Q: The target is the mundticin KS immunity protein from Streptococcus, possibly one domain of it: MVFWGKRRDEALIIIDDLLATLDNNVKINPLRQLLQSYHEELKNSGTSTPYILSRLNVDLSTVLVENAIHPTREQSAKLKELRALQNIRIL

The starting binder is a nanobody, numbered sequentially along its chain: QVQLVESGGGLVQAGDSLRLACAASGITFSLYLMGWFRQAPGKEREYIARILYPGVVAYYADSVKGRYTISRDNAKNTAYLQMNSLKPEDTANYYCAAGESGKRLKSVSGVDYWGQGTQVTVSS

A: All structures and changes in binding here come from computer prediction, with nothing measured in a lab.

Q: Good or bad for predicted binding: V57->K?

A: Bad. The binder's V57, in the CDR2 loop, rests against the target's L34. Lysine puts a charge beside that hydrophobic side chain, which probably suits it poorly. The mutant has no reliable modelled placement, so its new contacts are unknown. Valine stays.

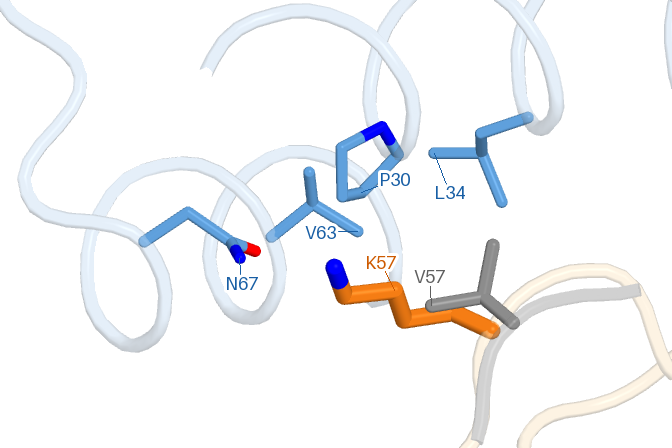
V57->K near target P30, L34, V63 and N67, with the old side chain gray, the new one orange and target residues blue. These views use one predicted model apiece and draw its polar contacts as dashes; some don't hold up in repeat predictions, and the text doesn't count them.

Q: Where does the mutant with Y59->K and S101->G land relative to the best design so far?

A: Below it, in the prediction. The binder's Y59, in CDR2, lies against target E66 and hydrogen-bonds to N67, while S101, in CDR3, only grazes target R55 and V58. Lysine might seem a natural partner for E66, but it gives up the ring and its hydroxyl. That may be the cost, though the complex is too uncertain to read and the edits cannot be separated. Neither is kept.

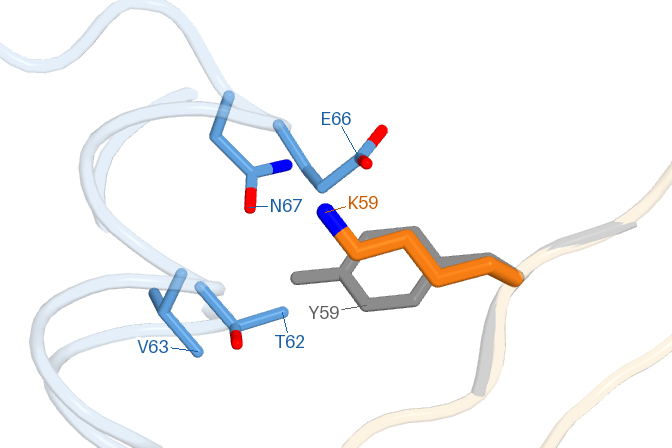
Y59->K near target T62, V63, E66 and N67.

Q: Is the mutant with R50->W and P54->W predicted to bind better, worse or the same?

A: Worse. Both positions are in CDR2, where R50 forms a salt bridge with target E66 and P54 sits against target Y38. Tryptophan cannot replace the charge pairing, and it is far bulkier than proline. Either change could be responsible, and no dependable pose emerges to decide it. Both are dropped.

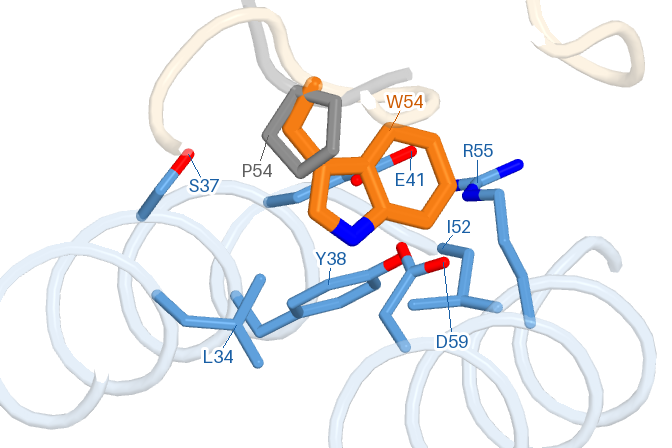
P54->W near target L34, S37, Y38 and E41.

Q: Give me a call on L52->R: keep, cut or indifferent?

A: Cut; predicted binding worsens. The binder's L52, in CDR2, presses against target D59. An arginine could in principle pair with that aspartate, yet the model cannot place the mutant with any certainty. The spot may need leucine's compact, nonpolar shape more than an opposite charge.

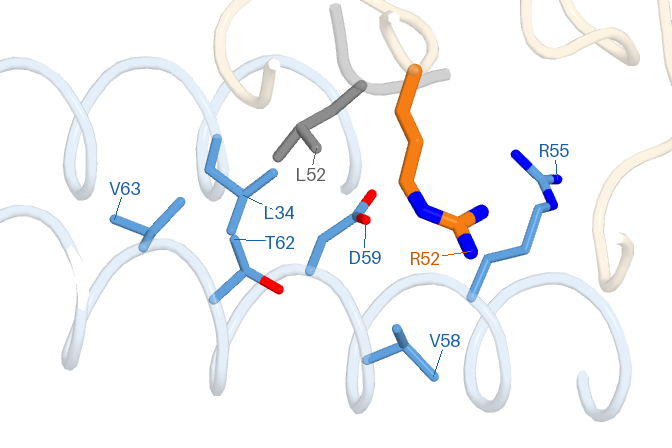
L52->R near target R55, V58, D59 and T62.

Q: Is V57->I good or bad for binding?

A: Bad, by the prediction. Isoleucine keeps the hydrophobic character that valine brings to target L34 and adds just one carbon, yet the binding pose becomes uncertain. With lysine also losing here, room may be limited, but the contacts do not really explain it. Valine stays.

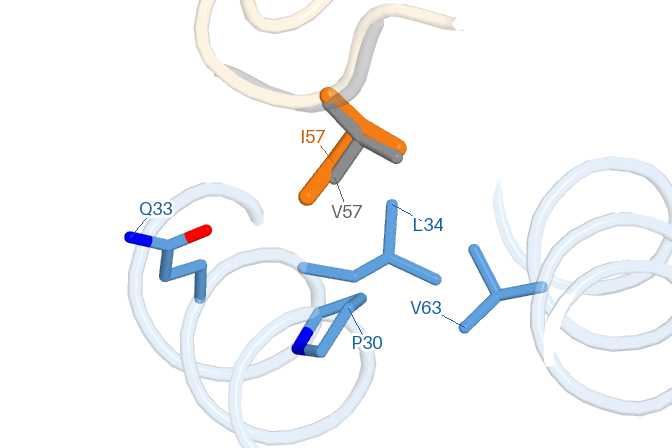
V57->I near target P30, Q33, L34 and V63.

Q: Where does K103->L land relative to the best design so far?

A: Above it, in predicted binding. The binder's K103, in CDR3, has no stable contact with the target, whereas leucine settles against target T62 and V65. The methyl groups of those helix residues offer a small nonpolar patch, and covering it is the likely gain. Elsewhere, binder L52 picks up target T62, and binder V57 loses its contact with L34. L103 is carried forward.

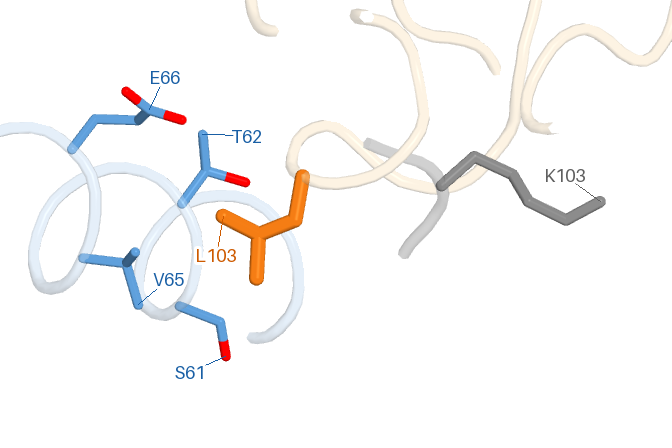
K103->L near target S61, T62, V65 and E66.

Q: With Y59->T and G102->Q, is the mutant better, worse or the same?

A: Much worse, as modelled. Threonine has a hydroxyl but is probably too short to copy tyrosine's contacts with target E66 and N67. G102, in CDR3, just brushes target V58 and T62, and glutamine adds a long side chain where there was none. No trustworthy pose remains, and the blame could lie with either edit. Both are discarded.

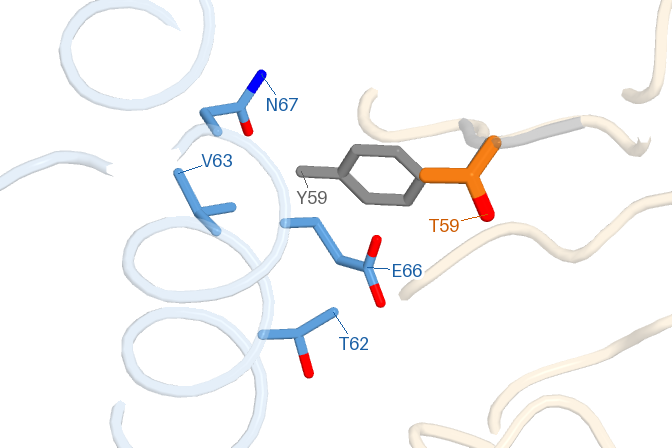
Y59->T near target T62, V63, E66 and N67.

Q: Keep, cut or indifferent on L52->F with S101->T?

A: Cut; predicted binding falls sharply. The binder's L52 now touches both D59 and T62 on the target, while S101 only skims V58. Phenylalanine stays hydrophobic, but its rigid ring may not fit where leucine does. Threonine adds a branch in CDR3 and could also contribute. The mutant's placement is too doubtful to tell.

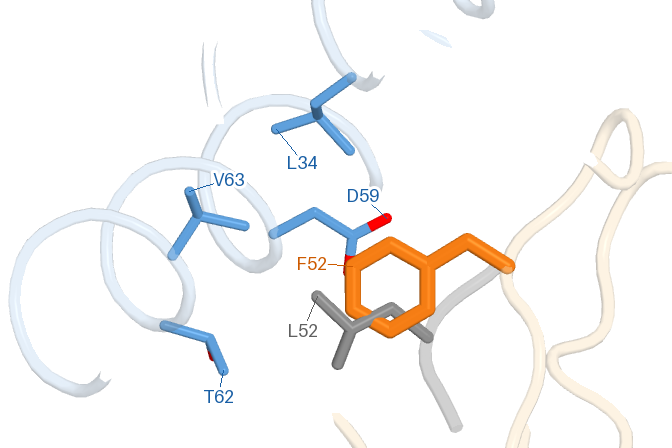
L52->F near target L34, D59, T62 and V63.

Q: Good or bad for predicted binding: G102->L?

A: Very bad. Glycine makes only faint contact with target V58 and T62, so this can look like a gap worth filling, but with leucine the model finds no convincing complex. There may be no room for a side chain, or the loop may need a backbone shape that glycine adopts most easily. G102 stays.

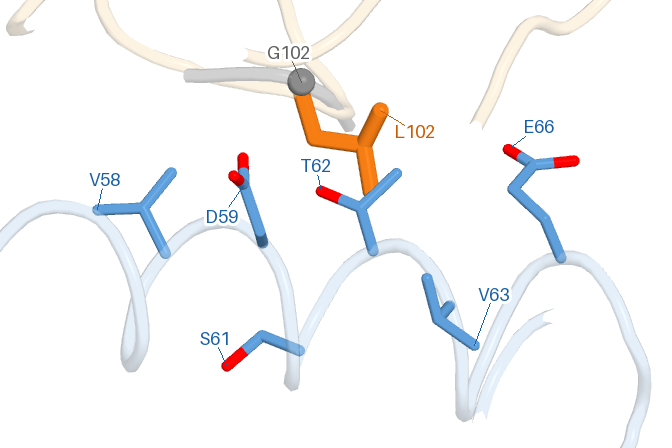
G102->L near target V58, D59, S61 and T62.

Q: Where does P54->N with G102->L land against the best design so far?

A: Far below it, in the prediction. The binder's P54 nestles against target L34, S37 and Y38, and asparagine would make that contact more polar, though the pose is too uncertain to show how. Since G102->L causes a large loss by itself, this says little about asparagine. Neither edit is kept.

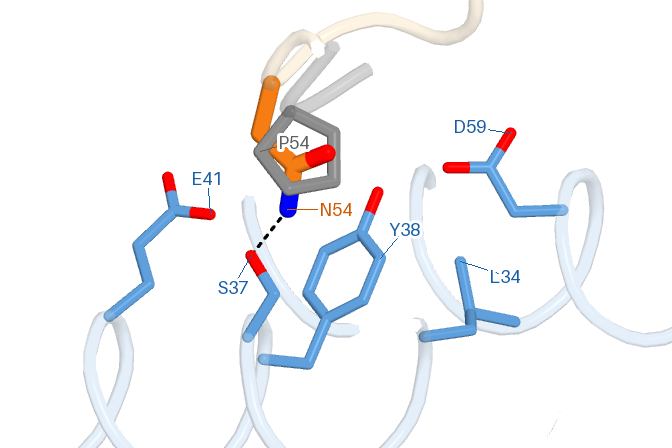
P54->N near target L34, S37, Y38 and E41.

Q: Is the mutant with Y53->F and P54->K better, worse or the same?

A: Much better, according to the model. The binder's Y53, in CDR2, leans on target R55. Phenylalanine keeps that contact, extends to V58 and D59, and makes a backbone hydrogen bond to D59. Losing the hydroxyl may let the ring sit closer to the helix.

Lysine at binder position 54 gives up proline's contact with target L34, keeps S37 and Y38, and forms a salt bridge with E41, although it also comes near the like charge of R55. Nearby, binder V56 gains target S37, V57 regains L34, and Y59 now rests against N67. The whole loop seems better seated, but neither edit can claim the credit alone. Both are carried forward.

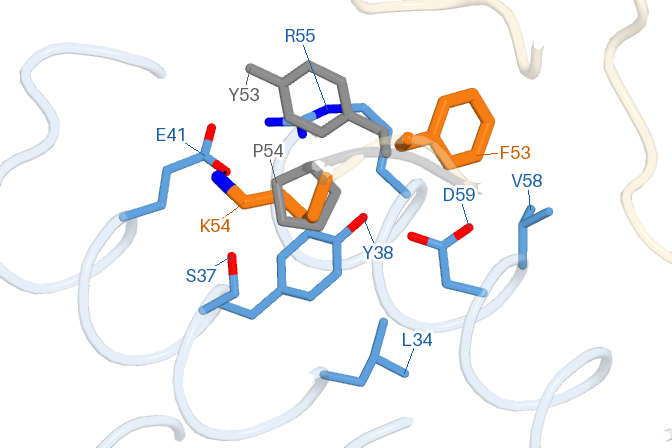
P54->K and Y53->F near target S37, Y38, E41, R55, V58 and D59.

Q: What is the call on F53->W with G102->S?

A: Cut; the expected binding is far weaker. Tryptophan may be too large for phenylalanine's place against target R55, V58 and D59. Serine, though small, replaces the glycine beside target V58 and T62, where leucine has already fared badly. With no reliable structure for the mutant, both edits remain suspects.

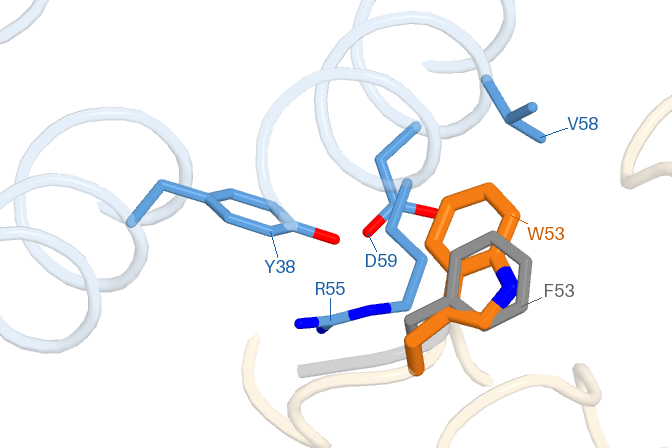
F53->W near target Y38, R55, V58 and D59.

Q: Is R50->G good or bad for binding?

A: Very bad, in the prediction. The binder's R50 lies against target E66 and forms a salt bridge with it. Glycine removes both the charge and the side chain, and the model loses any clear placement. This lone edit suggests that the arginine is an anchor, although it may also support the nanobody's own structure. R50 stays.

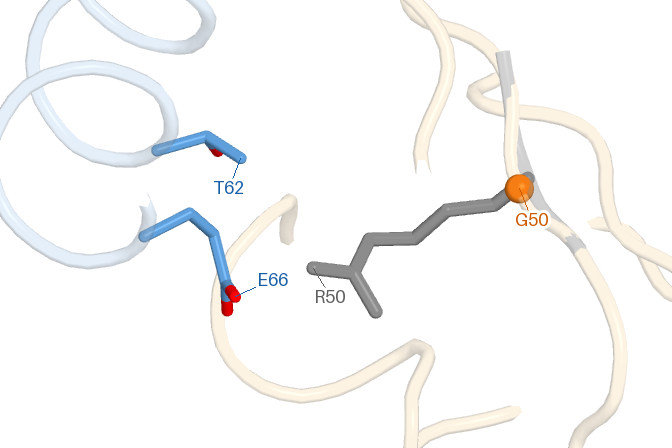
R50->G near target T62 and E66.

Q: Where does L31->F with Y59->I land relative to the best design so far?

A: Below it, as computed. The binder's L31, in CDR1, touches target R55, and phenylalanine meets target Y51 instead. Isoleucine at binder position 59 still reaches E66 but loses both the packing and the hydrogen bond with N67. That loss is a plausible cause, since every mutant so far lacking this tyrosine does worse, though each has a second edit. Neither change is kept.

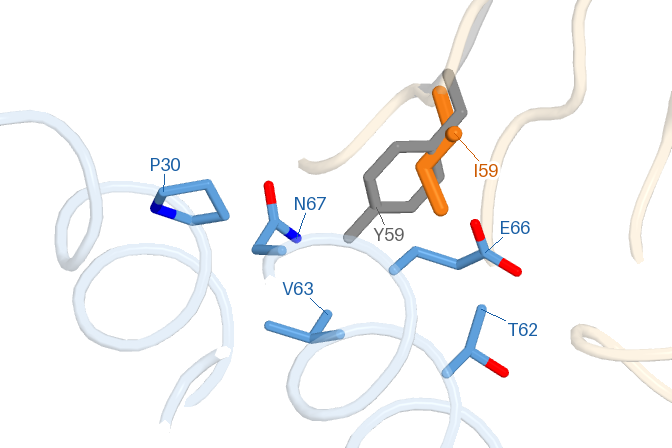
Y59->I near target P30, T62, E66 and N67.

Q: With S30->Y and F53->D, is predicted binding better, worse or the same?

A: Much worse. S30, in CDR1, now makes only slight contact with target R55, and tyrosine adds considerable bulk there. Aspartate removes the ring that covers target R55, V58 and D59. The modelled complex is unreliable, and this mutant alone cannot say which change matters more. Both are dropped.

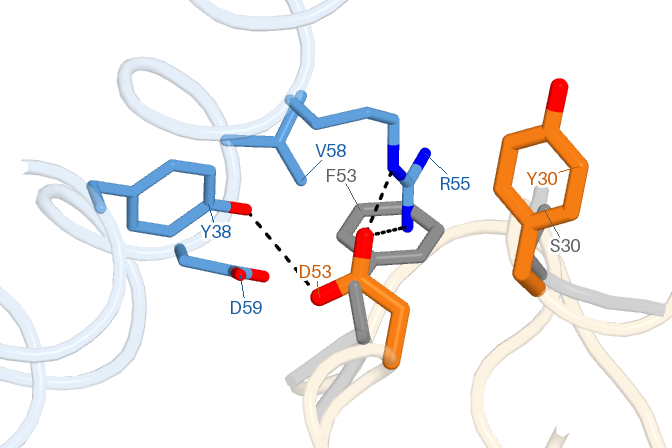
F53->D and S30->Y near target Y38, R55, V58 and D59.

Q: Keep, cut or indifferent on L52->R with K54->L?

A: Cut; modelled binding drops steeply. Arginine replaces the leucine against target D59 and T62, while leucine at binder position 54 cannot keep lysine's salt bridge to target E41. No credible pose is left to inspect. L52->R already loses on its own in the starting design, so this is weak evidence about K54->L.

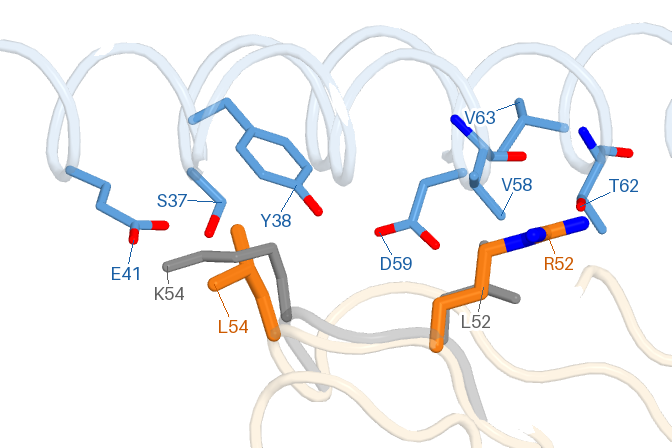
K54->L and L52->R near target S37, Y38, E41, D59 and T62.

Q: Good or bad for predicted binding: F53->D alone?

A: Very bad, and again the placement is uncertain. Aspartate could pair with target R55, but it would also bring a negative charge near D59 and leave V58 without a nonpolar partner. The ring's broad contact appears to be worth more than a possible salt bridge. This edit suffices for a large loss without S30->Y, and F53 stays.

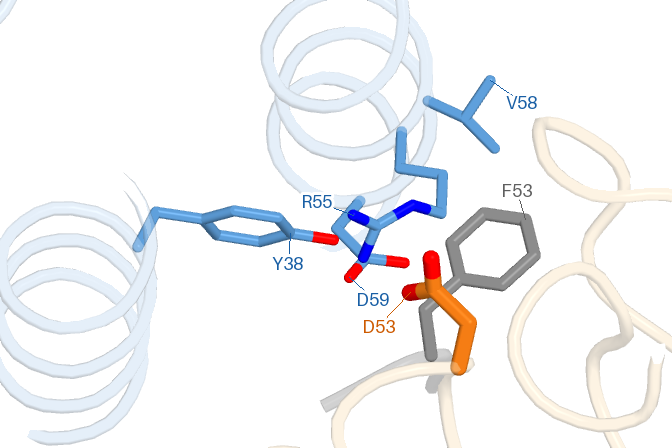
F53->D near target Y38, R55, V58 and D59.

Q: Where does L31->R with K54->L land against the best design so far?

A: Above it, in the prediction. Arginine at binder position 31 trades leucine's contact with target R55 for one with Y51, whose aromatic ring is a suitable partner for its flat, charged end. Leucine at position 54 keeps target S37 and Y38 and lies against E41. The salt bridge goes, but so does the like charge near R55, which may compensate. The credit cannot be divided, though the bridge is evidently dispensable in this combination. Both edits are kept.

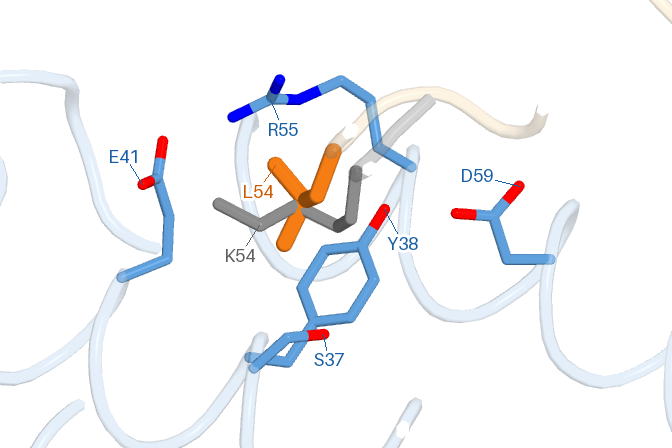
K54->L near target S37, Y38, E41 and R55.

Q: Which design is best overall?

A: The one carrying L31->R, Y53->F, P54->L and K103->L. It has a confidently modelled interface and is predicted to bind far better than the start.

Its sequence is: QVQLVESGGGLVQAGDSLRLACAASGITFSRYLMGWFRQAPGKEREYIARILFLGVVAYYADSVKGRYTISRDNAKNTAYLQMNSLKPEDTANYYCAAGESGLRLKSVSGVDYWGQGTQVTVSS

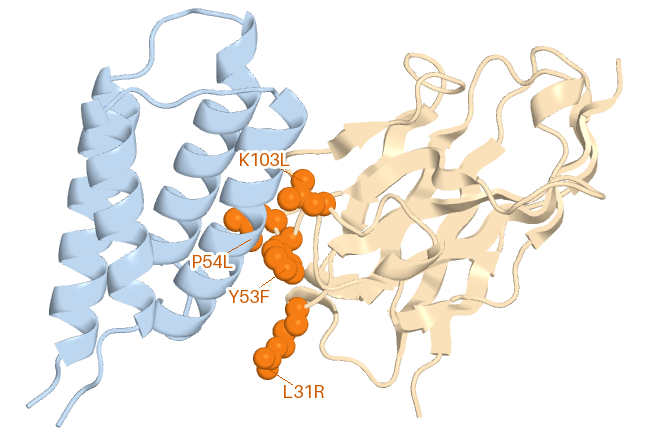
The whole final complex, with the target pale blue, the binder pale orange and side chains that differ from the start as orange spheres.

Q: What does this target want from a binder?

A: The predictions favor a mostly nonpolar CDR2 surface laid across its helices. That means binder L52 against target D59 and T62, F53 across R55, V58 and D59, and the small V56 and V57 against Q33, S37 and L34. Position 54 accepts lysine or leucine beside target S37, Y38 and E41, each as part of a paired edit.

The main polar anchor appears to be target E66, which forms salt bridges with binder R50 and K106, while binder Y59 lies against it and hydrogen-bonds to N67. In CDR3, leucine at 103 is favored for covering target T62, V65 and E66. In CDR1, R31 against target Y51 belongs to the best combination, though its own contribution is unknown.

The predictions argue against removing R50, putting arginine at 52 or aspartate at 53, and lengthening V57. They also favor leaving glycine at 102 and, less directly, keeping Y59 and avoiding bulkier rings at 52 and 53. An opposite charge nearby on the target is not enough reason to replace a hydrophobic side chain that already fits.